A helical minibinder against ecto-ADP-ribosyltransferase 4

A phenylalanine near the start of the target chain stood out at this site, with leucine, valine and methionine side chains from the binder gathered around it. Tyrosines, threonines and a short loop lay nearby. The target was the TR mART core domain of chimpanzee ecto-ADP-ribosyltransferase 4, and the binder had 66 residues. All structures were computed rather than measured, and each outcome reflects how a prediction model rated the interface.

Target sequence: KNYFRMWQKAHLAWLNQGKVLPQNMTTTHAVAILFYTLNSNVHSDFTRAMASVARTPQQYERSFHFKYLHYYLTSAIQLLRKDSIMENGTLCYEVHYRTKDVHFNAYTGATIRFGQFLSTSLLKEEAQEFGNQTLFTIFTCLGAPVQYFSLKKEVLIPPYELFKVINMSYHPRGNWLQLRSTGNLS

Starting binder: DDDDDDDVPEGESEDMRRQRRAGLREMIEWLEEDLEDLRKNPTEENKKMIKQVKKMLKKTKRRLAR

A model of the two together, with the target as the first chain:
């Protein structure tokens, strides 16, 4: 609950890396990324707050619990995507995310959103015996790689990106959902 | 202070400006609450934290004023 101390830890973690800020990014952007990615307790608390978002876009925006973090993460994603396009030409990423949640109101062809910032992995992992777990394979076109800051091969997906459910596979040992961005690029 | 973190982003849309300002207001409120709590128990550690919180509060207010 003492978010200042958690914020300070992220700030020190950034400074201890001794790295140069990418063009147009500020220390606050870097700290926001680290704040979100470093601590599972902080990440869980922030994610839970985001999940209580209102149902309309306007209500969703107004009811974000941690508006300071929301702004800086949104801004950071936009800046990092701009750099990635200029350097690599890459606009979209195939990423993976696992969760213990097995209750999804989705079907093949549906359009869904996570409604939260989602930290995902570029490293492919196969679902083996996960038990009550769901694996997402996600083709995100609004997400941004954050490895420079988190030191992990991760892509941060914004809460507003819309995905079409391409494939679903239900199994007693685990579920698999394949999602593809609807092209919120426009 | 010479920290460019205070600069308003170039080409900021009206929507992004509103989000930025809402976040700054929220952070100010949280920092003021933290400061109040720290002052209730002024250990040496908390006295150091008070200085750090005051510094961030001043910077955040400066950003909101722009």
């Amino acid at each position: 609950k003492n978010y200042f101390r958690m914020w300070q830890k992220a700030h020190l973690a950034w400074l201890n890396q001794g790295k140069v800020l990418p063009q147009n990014m500020t220390t606050t952007h870097a700290v926001a990324i680290l704040f979100y990615t470093l601590n599972s307790n902080v990440h869980s608390d922030f994610t839970r707050a985001m999940a209580s978002v209102a149902r309309t876009p306007q209500q969703y925006e107004r009811s974000f619990h941690f508006k300071y973090l929301h702004y800086y993460l949104t801004s950071a994603i936009q800046l990092l995507r701009k750099d990635s396009i200029m350097e690599n030409g890459t606009l979209c990423y195939e990423v993976h995310y696992r969760t213990k949640d097995v209750h999804f109101n989705a079907y093949t062809g549906a359009t869904i959103r996570f409604g939260q910032f989602l930290s995902t992995s570029l490293l492919k992992e196969e679902a083996q015996e996960f038990g009550n777990q769901t694996l997402f394979t996600i083709f995100t076109c609004l997400g941004a790689p954050v490895q420079y800051f988190s030191l992990k091969k991760e892509v941060l997906i914004p809460p507003y990106e819309l995905f079409k459910v391409i494939n679903m596979s239900y199994h007693p040992r685990g579920n698999w959902l394949q999602l593809r961005s609807t092209g919120n690029l426009s | 202070d010479d920290d460019d973190d205070d600069d308003v982003p170039e080409g900021e849309s009206e929507d992004m400006r509103r989000q930025r300002r809402a976040g700054l207001r929220e952070m100010i409120e949280w920092l003021e609450e933290d400061l109040e709590d720290l002052r209730k128990n002024p250990t040496e550690e908390n006295k150091k934290m008070i200085k750090q919180v005051k510094k961030m509060l001043k910077k955040t207010k400066r950003r909101l004023a722009r």

Each mutant carried one or more swaps in the binder and was compared with the template, the best design up to that point.

1. Combining Q19M, R20I and E26D in the second helix made predicted affinity fall sharply. In the template, Gln19 hydrogen-bonded to target Glu61, Arg20 lay against target Tyr71, and Glu26 bonded to the backbone of target Lys67 and Tyr68. The mutant could not be placed reliably. Lost polarity and a shorter reach were plausible causes, but no single swap could be blamed.

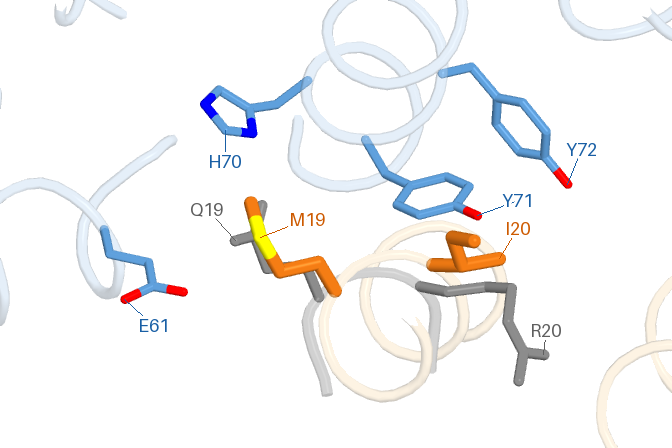
Q19M and R20I overlaid near target Glu61, His70, Tyr71 and Tyr72, with old side chains gray, new ones orange and target residues blue. Each close-up shows one of several predicted models, with close polar atoms joined by dashes; a bond that most other predictions lack is treated as absent in the text.

2. D7R was superior by the score and became the template. Neither aspartate nor arginine at this loop position touched the target consistently, so the contacts did not explain the gain. Tempering the charge of the binder's very acidic N-terminus may have helped.

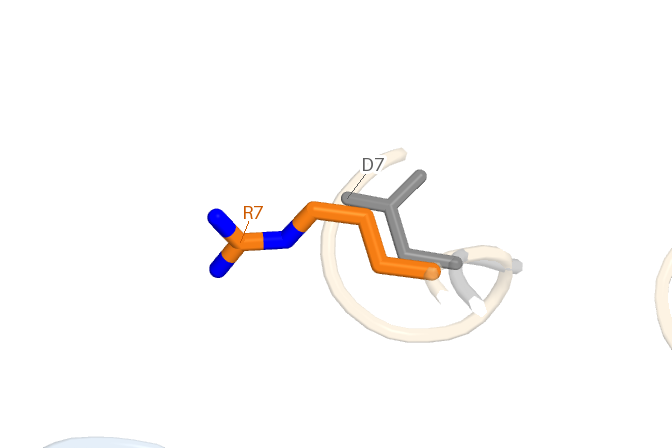
D7R, with no target residue near enough to draw.

3. The mutant carrying D5L, Q19H and R20W was far inferior by the score, and its placement was uncertain. Asp5, in the binder's first helix, had hydrogen-bonded to target Thr26 and the backbone of Thr27, which a leucine side chain cannot do. Gln19 had only grazed target His70 and Tyr71, while tryptophan added bulk where Arg20 met Tyr71. Their separate effects were unknown.

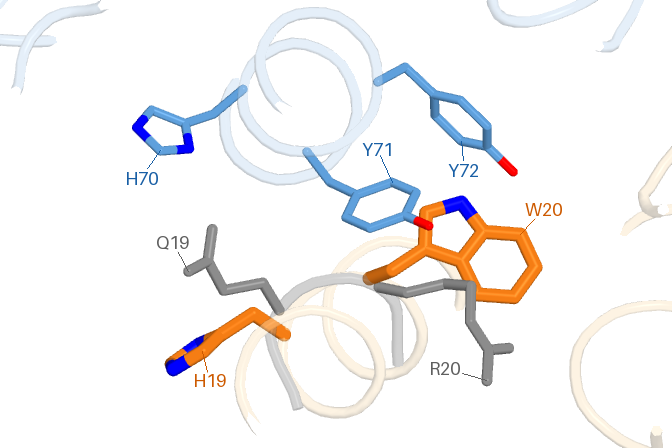
Q19H and R20W overlaid near target His70, Tyr71 and Tyr72.

4. With D5E, R20H and E26Q together, predicted affinity dropped steeply. The swaps altered the binder's links to target Thr26 and Thr27, to Tyr71, and to the backbone of Phe66 and Lys67. All the new side chains could still hydrogen-bond, but no dependable model emerged to show what had been disturbed.

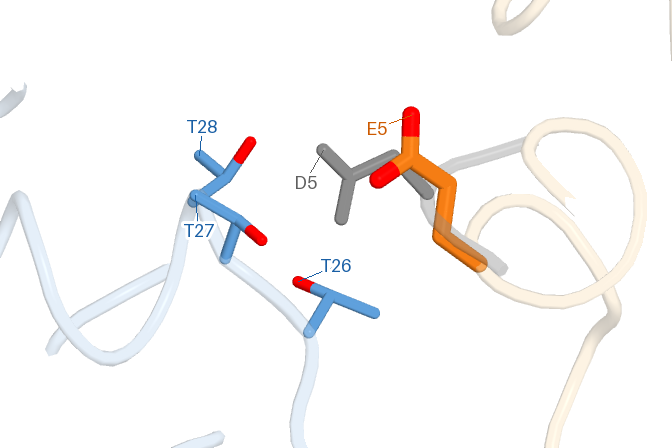
D5E overlaid near target Thr26, Thr27 and Thr28.

5. E26H alone was much inferior by the score and left the binding mode unresolved. Binder Glu26 had rested against target His65 and Lys67 and bonded to the backbone of Phe66 and Lys67. A rigid imidazole probably could not reach those backbone groups as the slender, flexible glutamate did.

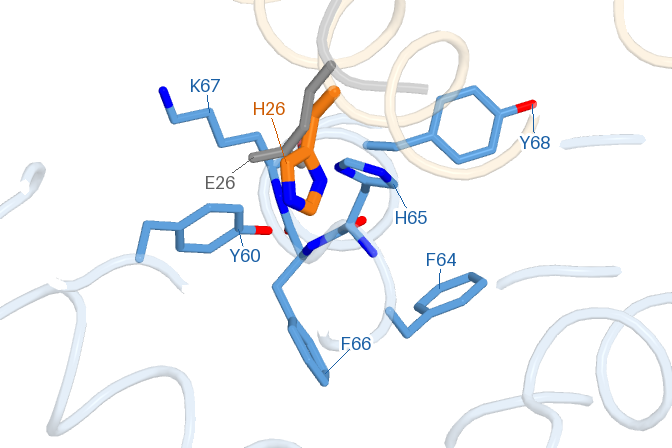
E26H overlaid near target Tyr60 and Phe64 through Tyr68.

6. D5Q caused a large fall in predicted affinity. Where binder Asp5 had bonded to target Thr26 and Thr27, the glutamine lay against target Ser169 instead. The binder shifted, losing the salt bridge from its Glu45 to target Arg5 and the hydrogen bond from its Arg63 to target Thr28. The threonines seemed to prefer a carboxylate, a stronger hydrogen-bond acceptor than a neutral amide.

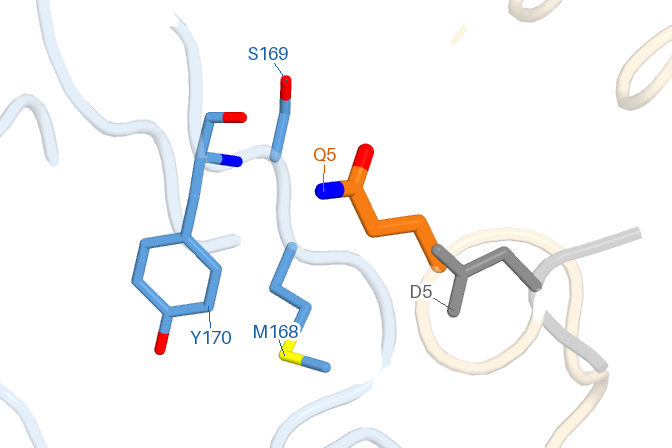
D5Q overlaid near target Met168, Ser169 and Tyr170.

7. Predicted affinity also fell heavily with M27R, for which no credible complex was modelled. Met27, on the binder's second helix, had packed against target Tyr68. Arginine likely brought a charge, costly to strip of water, into a contact suited to a nonpolar chain.

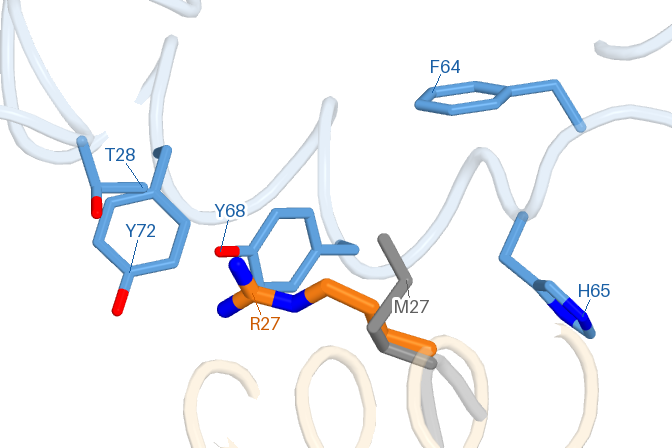
M27R overlaid near target Thr28, Phe64, His65, Tyr68 and Tyr72.

8. L31I raised predicted affinity and was carried forward. Both isomers packed on target Phe4, but with isoleucine the binder settled differently. Its Met27 gained target Phe4 and Trp7, and its Trp30 gained target Tyr3. In exchange, binder Met16 left target Thr74 and Ser75, and binder Glu45 lost its salt bridge to target Arg5. The altered branching apparently seated the helix better on the aromatic cluster.

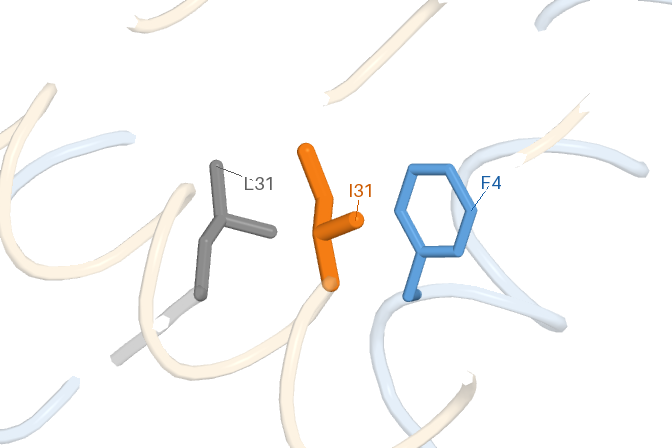
L31I beside target Phe4.

9. R20H alone was about equal by the score, so the template kept arginine. Histidine preserved the contact with target Tyr71 and added packing and a hydrogen bond with Tyr72. Binder Pro9 also reached target Leu79, and binder Glu12 bonded to Tyr71. These extra contacts brought no clear predicted benefit.

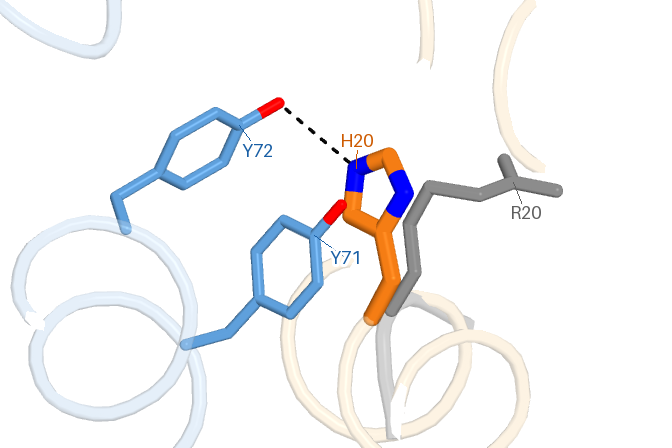
R20H beside target Tyr71 and Tyr72.

10. R20H joined with G23A and Q52F was greatly inferior by the score. The binder adopted another orientation, with a backbone hydrogen bond between its His20 and target Tyr72. Gly23 had just brushed target Lys67 and Tyr68, whereas Ala23 pressed on Tyr68, Tyr71 and Tyr72. Binder position 52, previously without a stable partner, now met target Pro57 and Tyr60. Since R20H alone was neutral, the added bulk at 23 or 52 was the likelier cause.

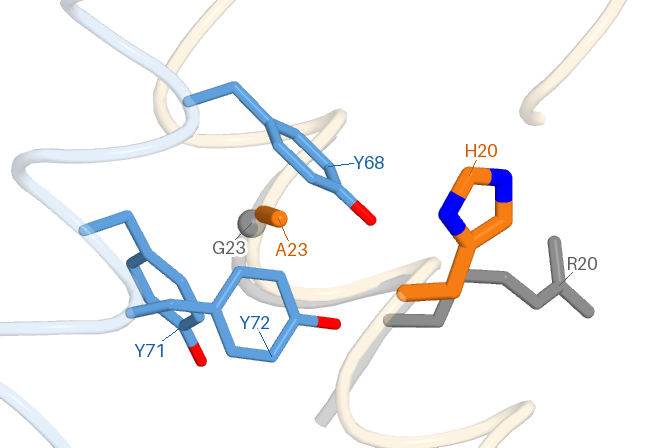
G23A and R20H overlaid near target Tyr68, Tyr71 and Tyr72.

11. D5G, E26V and W30L together sent predicted affinity far down. Glycine lost the bonds of Asp5 to target Thr26 through Thr28. Valine gave up the backbone bonds of Glu26 and lay on target Tyr68, Tyr71 and Tyr72. Trp30 had spanned target Tyr3, Phe4, Phe35 and Phe66, but leucine met Phe64 and Tyr71. The binder had docked differently, perhaps because several anchors vanished at once.

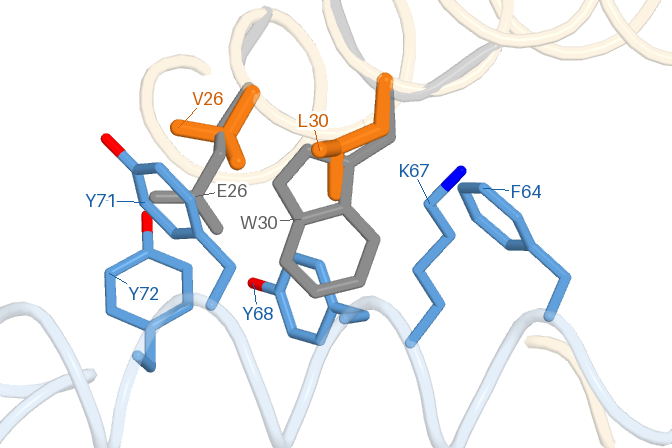
E26V and W30L overlaid near target Phe64, Lys67, Tyr68, Tyr71 and Tyr72.

12. D5E by itself left predicted affinity essentially unchanged and was not retained. The longer side chain gave up target Thr26 but hydrogen-bonded to Thr27 and the backbone of Thr28. Set beside D5Q, this suggested that charge mattered more than length, although the two were tried on different templates.

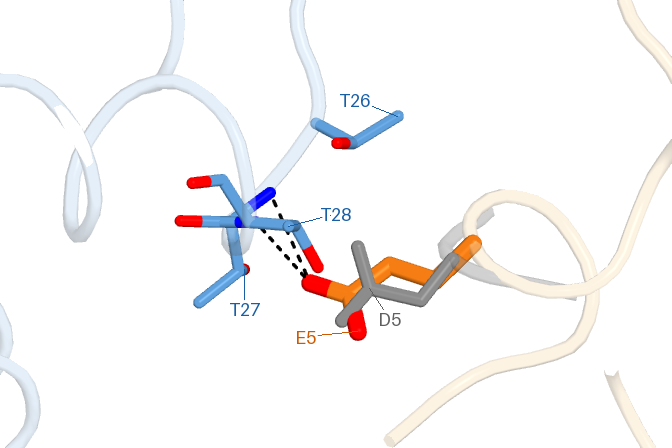
D5E beside target Thr26, Thr27 and Thr28.

13. E33D scored level with the template, which stood. Neither acid at this position in the second helix had a lasting target partner, so shortening the side chain presumably had little to disrupt.

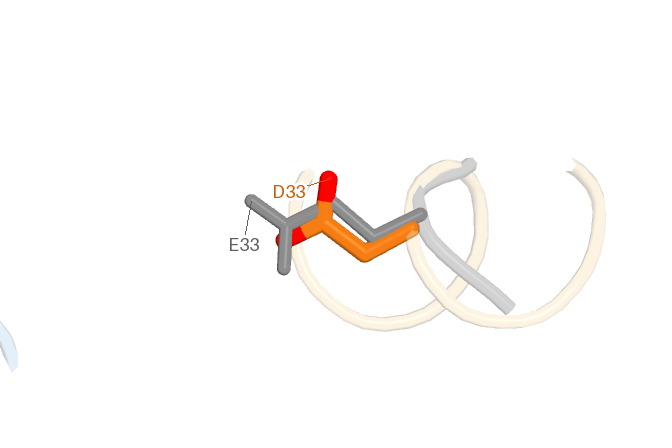
E33D, with no target residue within drawing range.

14. The combination of P9Y, G23D and D34Q was far inferior by the score and yielded no trustworthy structure. Binder Asp34 had formed a salt bridge with target Arg5 and a hydrogen bond with Asn2. Binder Pro9 and Gly23 had only skimmed the target. Glutamine removed the ion pair, and aspartate at 23 may have crowded target Lys67 and Tyr68, but the causes could not be separated.

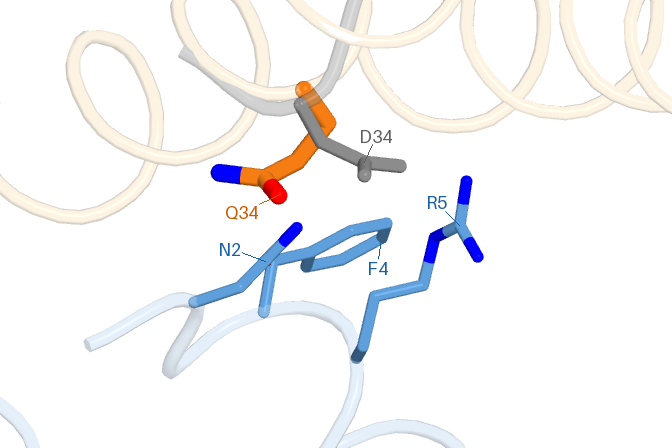
D34Q overlaid near target Asn2, Phe4 and Arg5.

15. On swapping in E26T, predicted affinity fell steeply and the binder's position became uncertain. Glu26 had extended along target His65 to Lys67, bonding to the backbone of Phe66, Lys67 and Tyr68. Threonine, though polar, was probably too short to do the same.

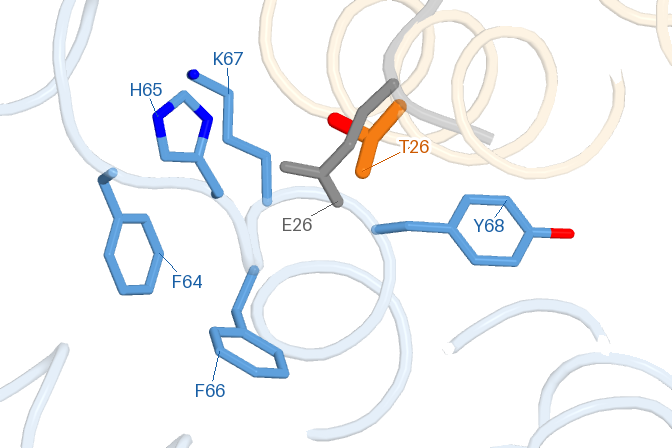
E26T overlaid near target Phe64 through Tyr68.

16. D34M made no appreciable difference to predicted affinity and was set aside. Methionine lost the salt bridge to target Arg5 and the bond to Asn2, but packed on Phe4, Arg5 and Gln8, while binder Asp37 took up a bond to Asn2. The ion pair thus appeared replaceable, and its loss alone seemed unlikely to explain mutant 14.

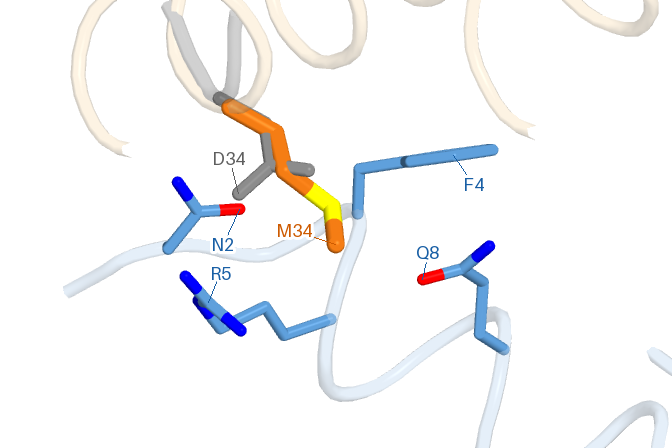
D34M beside target Asn2, Phe4, Arg5 and Gln8.

17. The mutant with R20H, E26Q and V53A was superior by the score and became the template. His20 and the binder's N-terminal loop repeated the gains of mutant 9. Gln26 bonded to the backbone of target His65, Lys67 and Tyr68, plausibly because an amide has glutamate's reach and can both donate and accept hydrogen bonds. Ala53, in the third helix, still touched target Phe4, although binder Met27 and Trp30 no longer did, and binder Asp34 lost a bond to target Asn2. No one swap could be credited. R20H and E26Q had fared badly alongside D5E on an earlier template, so context evidently mattered.

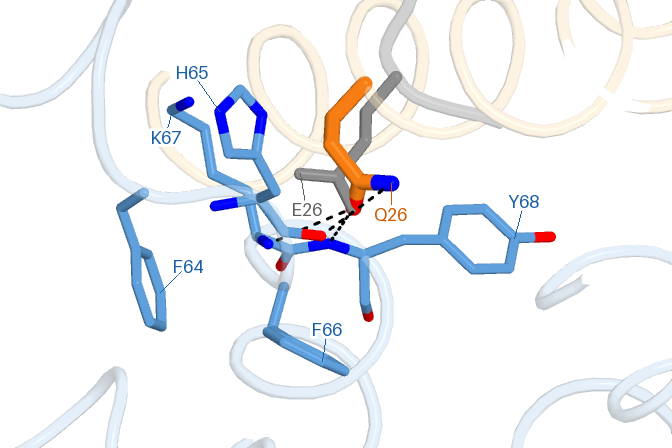
E26Q beside target Phe64 through Tyr68.

18. Adding D5E, G23A and W30D lowered predicted affinity drastically, leaving no convincing complex. Binder Asp5 had bonded to target Thr28, and Gly23 had sat close to target Lys67 and Tyr68. Binder Trp30 had packed on target Tyr3, Phe35 and Phe66 and bonded to the backbone of His65. A small charged residue among those rings was a likely liability, though it was never tried alone.

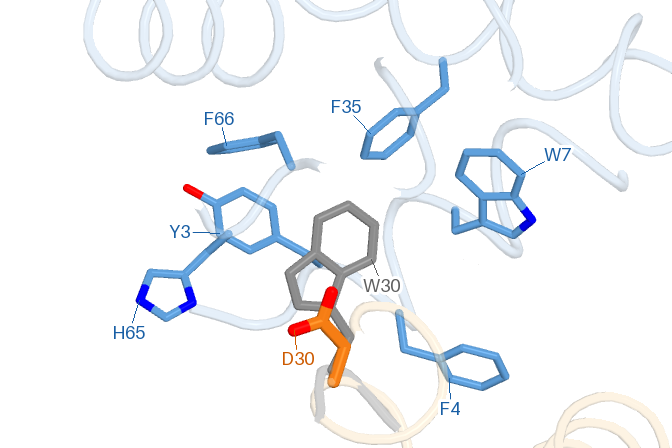
W30D overlaid near target Tyr3, Phe4, Trp7, Phe35, His65 and Phe66.

Mutant 17 was the best design overall, carrying D7R, R20H, E26Q, L31I and V53A. It was far superior to the start by the score, with a confidently predicted interface. In this model, binder Arg7 also reached the target, lying on Asn24 and Thr26 and bonding to the backbone of Met25.

Final binder: DDDDDDRVPEGESEDMRRQHRAGLRQMIEWIEEDLEDLRKNPTEENKKMIKQAKKMLKKTKRRLAR

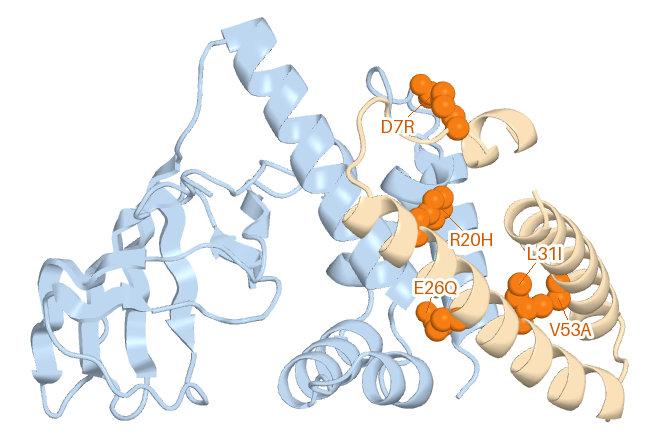
The final complex, with the target pale blue, the binder pale orange and side chains that differ from the start as orange spheres.

The predictions favored nonpolar packing around target Phe4, supplied by binder Ile31, Met49, Ala53 and Met56. Beside it, binder Met27 covered target Trp7 and Tyr68, and binder Trp30 lay among target Tyr3, Phe35 and Phe66. Polar anchors flanked this core: an acid at binder position 5 for the target threonines, and glutamate or, in the right context, glutamine at 26 for the backbone of target His65 to Tyr68. Binder position 20 accepted arginine or histidine against target Tyr71, position 34 accepted aspartate or methionine, and position 7 did better with arginine than aspartate.

The predictions argued against neutral residues at binder position 5, short or ring-bearing side chains at 26, and arginine at 27. Every mutant that replaced binder Gly23 or Trp30 also fared poorly, though always with other swaps present, so keeping both was the cautious choice.